Designing a nanobody against a Zf-HC2 domain-containing protein

The target is a Zf-HC2 domain-containing protein from Bdellovibrionota, possibly just one domain of it.

Target sequence: MANFTDLELLILEKESVTCADVDALTYEYVEGELSESIRGRLDTHICSCEYCQENLWAYRETISLARELRDELQPVPTRVKQNLRKALNERLGLSLPLGDS

Starting nanobody (VHH): EVQLQASGGGFVQPGGSLRLSCAASGSFFSLFNMGWFRQAPGKEREFVSAIGAGDSTDSYYADSVKGRFTISRDNSKNTVYLQMNSLRAEDTATYYCAPYFRRRPVSSYPYWGQGTQVTVSS

Modelled complex:
């Protein structure tokens, strides 16, 4: 028995899925939270739309990187912190303390 | 981690054949047009071949490889293949696979996996 959000219900009533529909449901799509019928409709659109393919690939890369960082939460060595702060200061114009090395 | 792993390269004599494979991680592989690209030393990366998303049989080839190379995919294995026949010295390059975006120049692609070296030499 499927629970549909208001947006999912609207998509069920539409004749065709749009890029905006894909954008609105990208999180649920990637996390496997959509019903098979809604997912199938998004799949059909994505296969034929390079714009949505590019956006989905970029979204997957972002999620994959975020999960990698979460799984590796450990104290960062002081030298690495100093190098990161130096790079941020240089690239973004910040004045982060560099501290003792 | 989203990764594309190209393999199957090697050393081969002119006229020889190789078959490259590219495996992708993740469950969405079939949704993407996929392509093969190559880069020879001192040259820019260039398009070689592409295959359409889903159950599409559409395939495209650079003029320099047309008739010699054949692209294919197996969505159940998240893998795209490049059968390379009648190899020539100028095919020597590192070969990469990536999602294919026709609207973007190859130089602007942000998503490159590891490549596999193909060397054609007598």
């Amino acid at each position: 028995m499927a629970n549909f959000t208001d947006l999912e219900l609207l998509i069920l009533e539409k004749e065709s899925v749009t890029c905006a529909d894909v954008d609105a449901l990208t999180y649920e799509y990637v996390e496997g939270e959509l019903s098979e019928s809604i997912r199938g409709r998004l799949d059909t659109h994505i296969c034929s739309c390079e714009y949505c393919q590019e956006n989905l690939w970029a979204y997957r890369e972002t999620i994959s990187l975020a999960r990698e960082l979460r799984d590796e939460l450990q104290p960062v060595p002081t030298r690495v912190k100093q190098n990161l702060r130096k790079a941020l200061n240089e690239r973004l114009g910040l004045s982060l303390p560099l501290g003792d090395s | 981690e989203v990764q594309l792993q190209a393999s199957g390269g090697g050393f081969v004599q002119p006229g020889g054949s190789l078959r490259l494979s590219c495996a992708a991680s993740g469950s969405f592989f079939s949704l993407f047009n996929m392509g093969w690209f190559r880069q020879a030393p001192g040259k820019e990366r260039e398009f070689v071949s592409a295959i359409g998303a889903g159950d599409s049989t559409d395939s495209y080839y650079a003029d320099s490889v047309k008739g010699r190379f054949t692209i294919s995919r197996d969505n159940s294995k998240n893998t795209v293949y490049l059968q390379m026949n009648s190899l020539r010295a100028e095919d020597t390059a590192t070969y990469y696979c990536a999602p294919y975006f026709r609207r973007r120049p190859v130089s602007s692609y942000p998503y490159w996996g590891q490549g596999t070296q193909v060397t054609v030499s007598s």

The site is mostly helical and runs from target Y29 to R67, mixing nonpolar residues such as I46, L56 and W57 with acidic ones such as E50, E54 and E61. Numbering is sequential along each chain, without an antibody scheme. All structures and binding outcomes here come from computation, not experiment. Every mutation is in the nanobody, and each candidate is built on and compared with the baseline, the best design so far.

1. What does S30N/R103K do, given that S30 in CDR1 grazes target C47 and R103 in CDR3 grazes target E50 and Y51? Predicted affinity is about the same, so the baseline stays. N30 still brushes C47, K103 brushes only E50, and nanobody R104 stops packing against target E54. These conservative swaps probably matter little because both contacts are marginal.

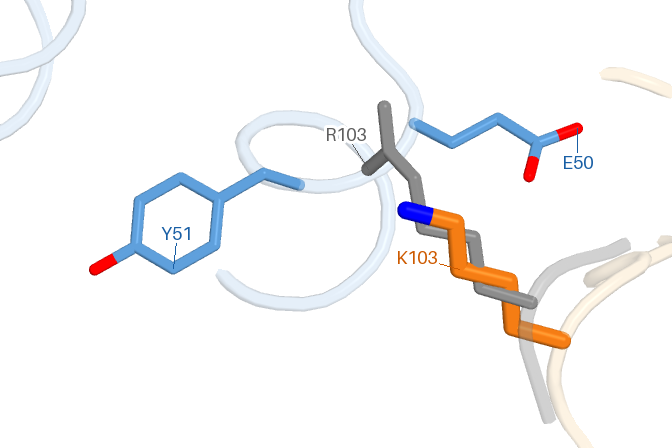
R103K near target E50 and Y51, with the old side chain gray, the new one orange and target residues blue. Dashes in these pictures mark polar contacts in a single prediction; some don't hold up in repeat predictions, and the text doesn't count them.

2. F28 in CDR1 rests against target Y29, V30 and R60, while P110 in CDR3 has no lasting contact. How does F28L/P110N fare? It scores level with the baseline and is not kept. L28 retains only Y29, N110 finds no steady partner, and nanobody Y111 loses its packing against target E61. The contacts do not explain why these losses cost so little.

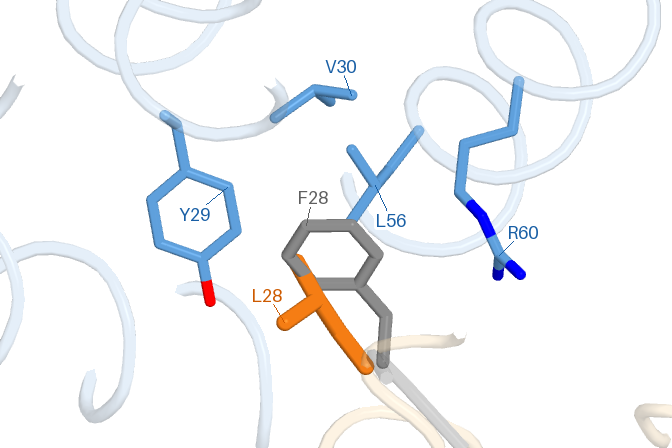
F28L beside target Y29, V30, L56 and R60.

3. What happens with S30N/P99R, where S30 skims target C47 and P99 in CDR3 lies against target W57? The candidate is predicted to bind far worse, and no reliable pose emerges. Since S30N was tolerated in the first candidate, suspicion falls on the long, charged arginine replacing a compact ring.

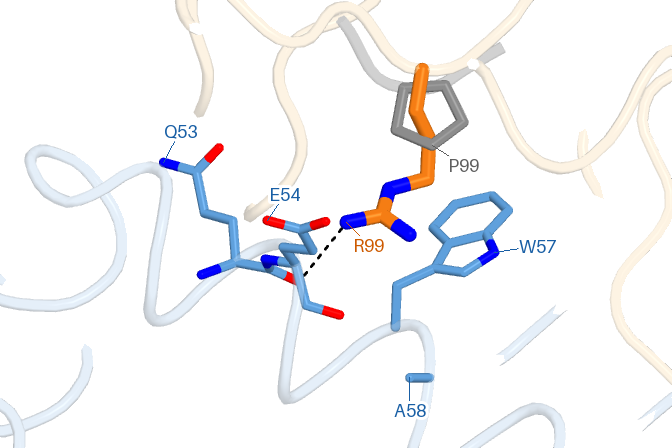
P99R near target Q53, E54, W57 and A58.

4. N33 in CDR1 hydrogen-bonds to target E50 and, through its backbone, to Q53; A53 in CDR2 packs against target C47. What follows from N33S/A53G? Predicted affinity is lower. Both smaller residues make only glancing contact, and nanobody L31 trades target Y29 and D43 for C47. New contacts from nanobody F32 and D55 apparently fail to compensate, though neither mutation can be blamed individually.

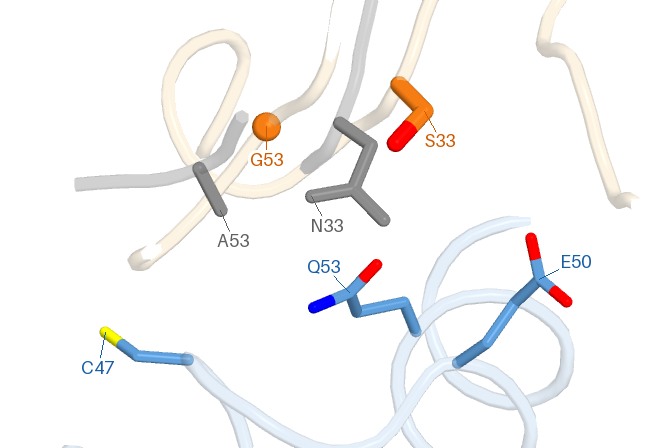
N33S/A53G with target C47, E50 and Q53.

5. How does P99M alone, at the contact with target W57, compare? It scores far below the baseline, with no dependable pose. Methionine is nonpolar, so charge cannot be the whole problem at this position. Proline's compact shape or its restraint on the loop may be what both replacements lack.

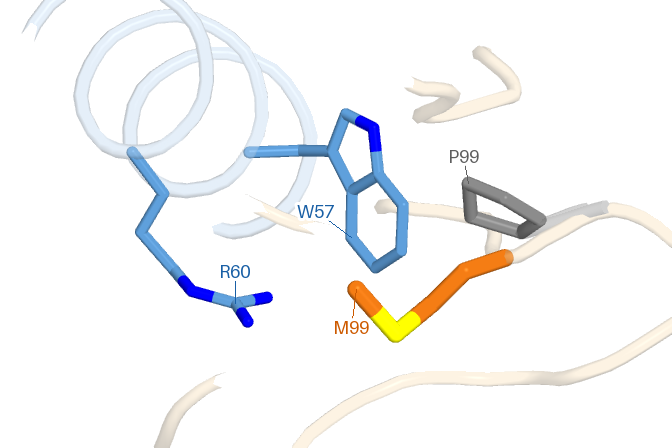
P99M laid onto the baseline pose, near target W57 and R60.

6. L31 in CDR1 packs against target Y29, D43 and I46, with a backbone hydrogen bond to Q53. Y111 in CDR3 lies against target W57, A58 and E61. What does L31F/Y111E bring? Predicted affinity is far lower, and the model cannot place the nanobody with confidence. Phenylalanine may crowd its spot, glutamate may be repelled by E61, or both.

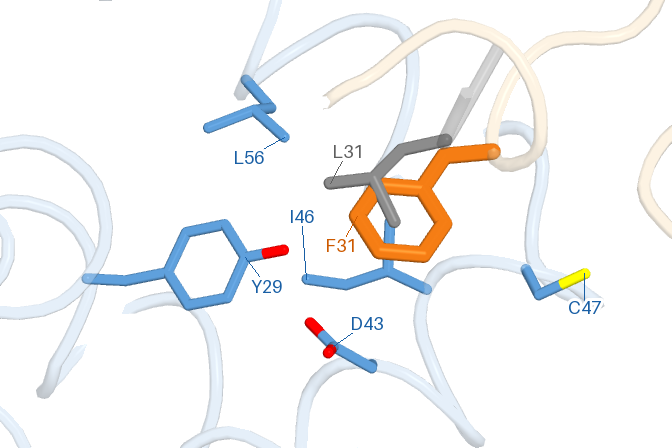
L31F among target Y29, D43, I46, C47 and L56.

7. What about L31D/Y111D, at those same contacts around target I46 and W57? This candidate is also predicted to bind far worse, again without a trustworthy pose. Each aspartate removes nonpolar surface and would put negative charge near a target acid, D43 or E61, so either could be responsible.

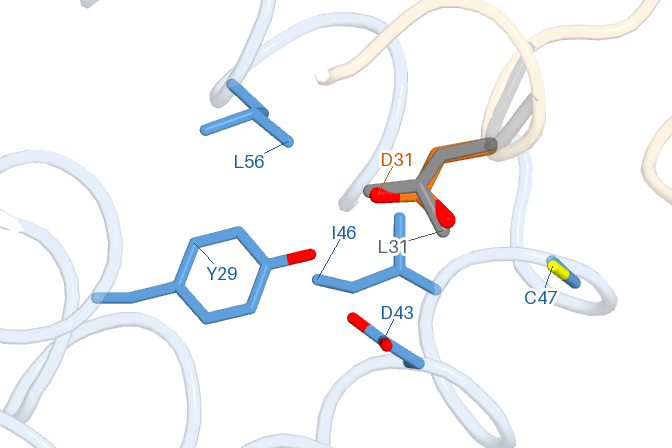
L31D laid onto the baseline pose, near target Y29, D43, I46, C47 and L56.

8. F28 meets target Y29, V30 and R60, and F32, also in CDR1, meets target Q53, L56 and W57. Where does F28M/F32M land? It scores below the baseline, and its pose is uncertain. Flexible methionines may replace flat rings poorly. The earlier tolerance of leucine at 28 hints that F32 matters more, but does not establish it.

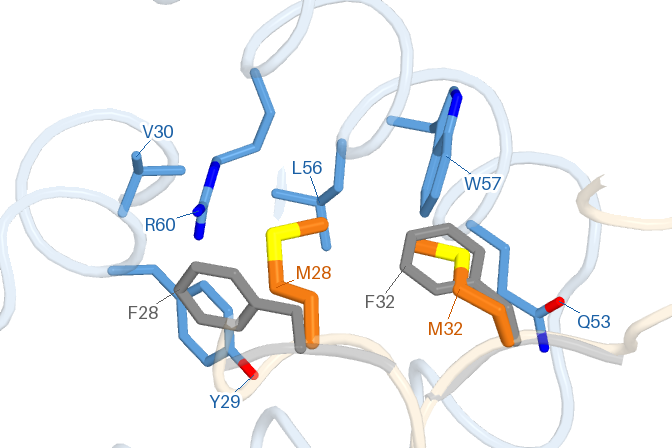
F28M/F32M with target Y29, V30, Q53, L56, W57 and R60.

9. What is the effect of G54Y/Y111V, when G54 in CDR2 just brushes target C47 and Y111 covers target W57, A58 and E61? Predicted affinity is lower, with no convincing pose. Tyrosine may not fit where glycine sits, or valine may be too short to reach across the target helix.

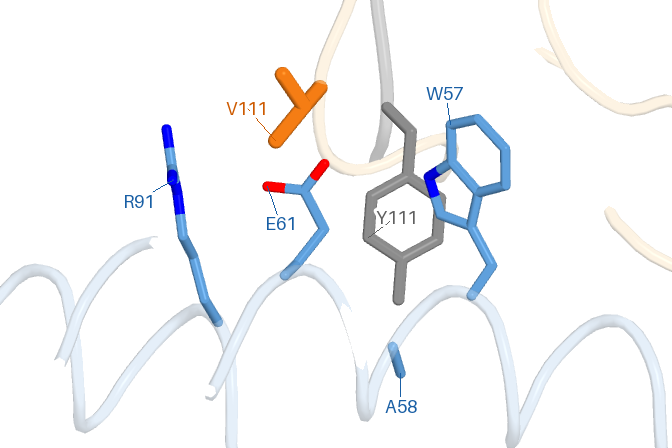
Y111V near target W57, A58 and E61.

10. F101 in CDR3 leans on target Q53 and E54. How does F101G perform? It is predicted to bind far worse and yields no reliable pose, so the starting design remains the baseline. Glycine removes the side chain and loosens the backbone, probably costing both packing and loop shape.

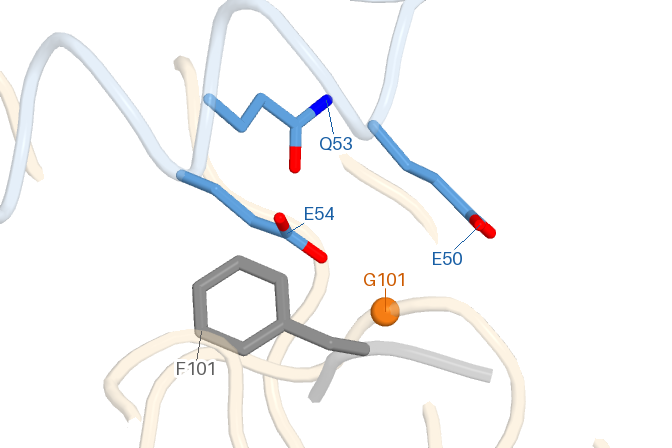
F101G beside target E50, Q53 and E54.

11. S27 in CDR1 has no stable partner, while L31 contacts target Y29, D43, I46 and Q53. What comes of S27N/L31P? Predicted affinity is higher, and this becomes the baseline. N27 reaches target R39, and P31 keeps all of leucine's partners except Y29. Nanobody F28 gains target L56 and W57 and F101 gains E50, although N33 loses its bond to E50 and V2 leaves W57 and R60. Proline may steady CDR1, but the credit belongs to the pair.

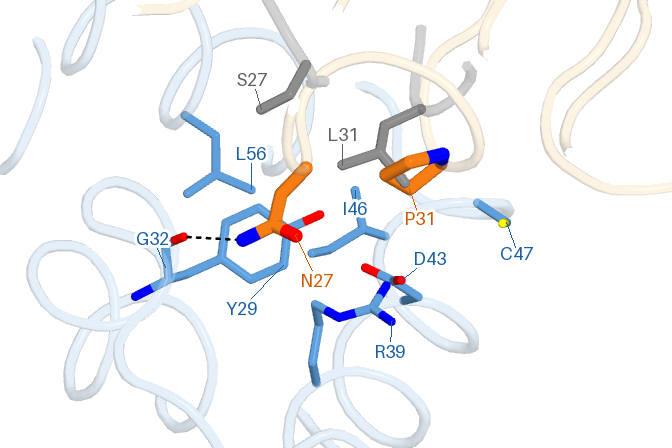
S27N/L31P with target Y29, R39, D43, I46 and L56.

12. F101 now packs against target E50, Q53 and E54, and P110 still has no steady contact. How does F101L/P110S compare? It scores above the baseline and is carried forward. L101 exchanges E50 for target W57, and the backbone of S110 hydrogen-bonds to target E61. Nanobody N33 regains its bond to E50, while R102 and R103 lose backbone bonds to it and F32 leaves W57. Leucine plausibly preserves the bulk that glycine lacked, but either mutation could drive the gain.

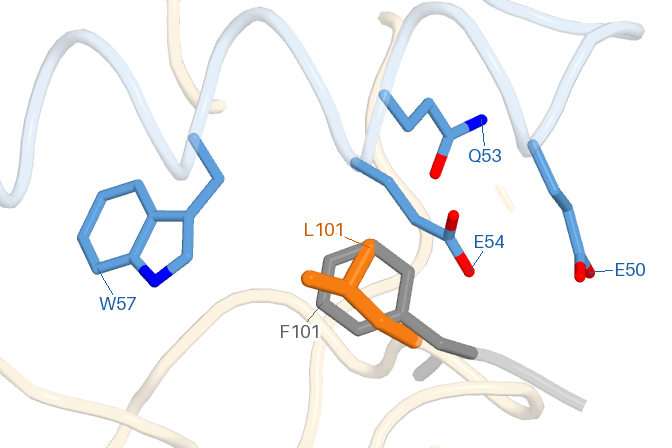
F101L against target E50, Q53, E54 and W57.

13. In this baseline, Y111 packs against target E61 and S64, with a backbone hydrogen bond to E61. What does Y111L do? It is predicted to bind better and becomes the new baseline. L111 gives up that bond but packs against target W57, R60, E61 and S64. Uncharged and longer than valine, leucine seems to fit the tryptophan and the hydrocarbon portions of the nearby side chains.

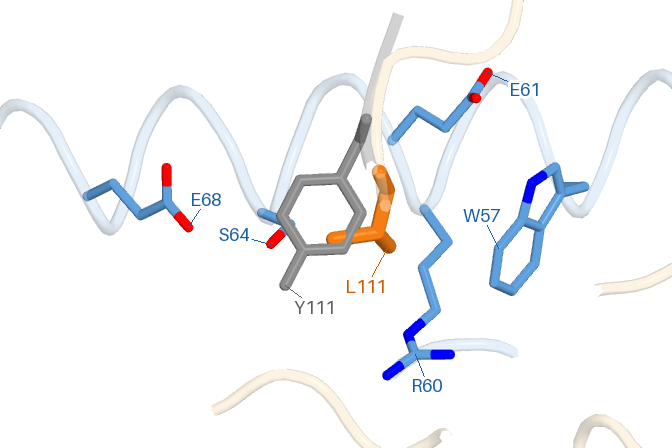
Y111L against target W57, R60, E61 and S64.

14. P31 sits against target D43, I46 and C47, with a backbone bond to Q53, and nanobody A53 also touches C47. What results from P31F/A53V? Predicted affinity is far lower. V53 keeps C47, but F31 loses I46, and nanobody N27 loses its packing and hydrogen bonds with target Y29. Extra bulk may displace CDR1, consistent with the earlier F31 candidate, though neither tests phenylalanine alone.

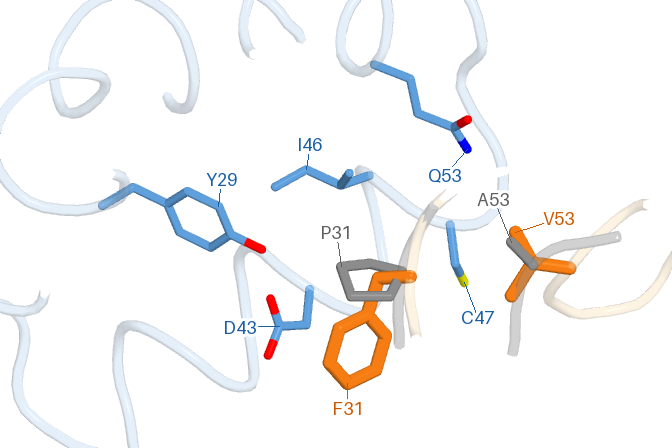
P31F/A53V with target Y29, D43, I46, C47 and Q53.

15. R104 in CDR3 now forms a salt bridge with target E61. How does R104Q fare? It scores far below the baseline, and the model settles on no dependable pose. Glutamine can form hydrogen bonds but is shorter and neutral, which suggests that arginine's charge or reach matters.

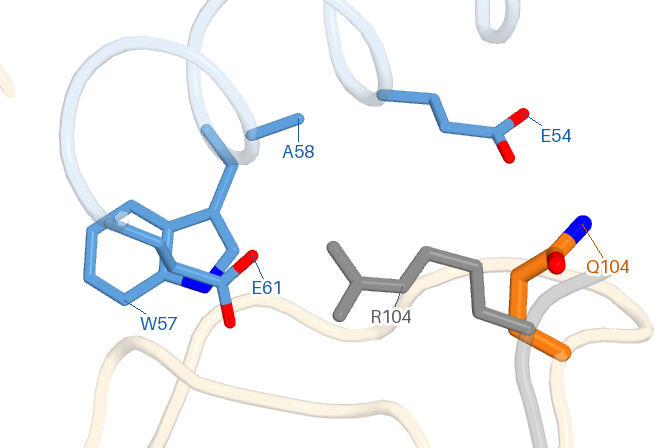
R104Q laid onto the baseline pose, near target E54, W57, A58 and E61.

16. And R104V, at the same salt bridge to target E61? It too is predicted to bind far worse, with its pose unresolved. A polar and a nonpolar replacement thus have the same effect, pointing to the lost charge pairing as the likely cause.

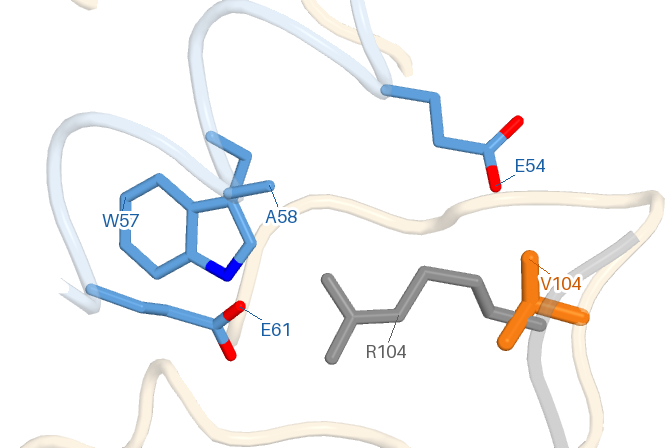
R104V laid onto the baseline pose, near target E54, W57, A58 and E61.

The best design overall is candidate 13, carrying S27N/L31P/F101L/P110S/Y111L. Its predicted affinity is far higher than that of the starting nanobody, and its modelled interface is moderately confident.

Final sequence: EVQLQASGGGFVQPGGSLRLSCAASGNFFSPFNMGWFRQAPGKEREFVSAIGAGDSTDSYYADSVKGRFTISRDNSKNTVYLQMNSLRAEDTATYYCAPYLRRRPVSSYSLWGQGTQVTVSS

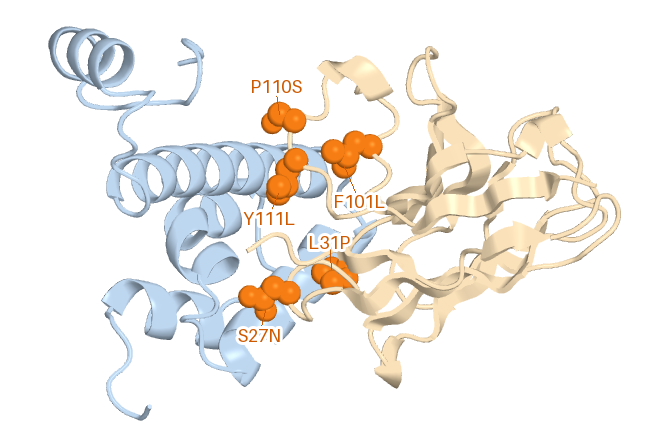
The whole final complex, with the target pale blue, the nanobody pale orange and the side chains that differ from the start as orange spheres.

Against this target, the predictions favor nonpolar packing around W57, supplied by nanobody L4, F28, P99, L101 and L111, with F32 against nearby target I46 and L56. They favor proline at nanobody position 99 and leucine at 101 and 111. Near target D43, I46 and C47, the preferred design uses compact P31 and A53, while its N27 and N33 hydrogen-bond to target R39 and E50, respectively.

The target's acids call for positive partners: nanobody R102, R103 and R104 pair with target E50, E54 and E61 in the final model, with the clearest evidence for R104. The predictions argue against neutralizing that arginine, putting long side chains at 99 or stripping 101 to glycine. Less certainly, because these mutations come in pairs, they disfavor acids at 31 or 111, phenylalanine at 31, methionines at 28 and 32, and shrinking 33 and 53 together.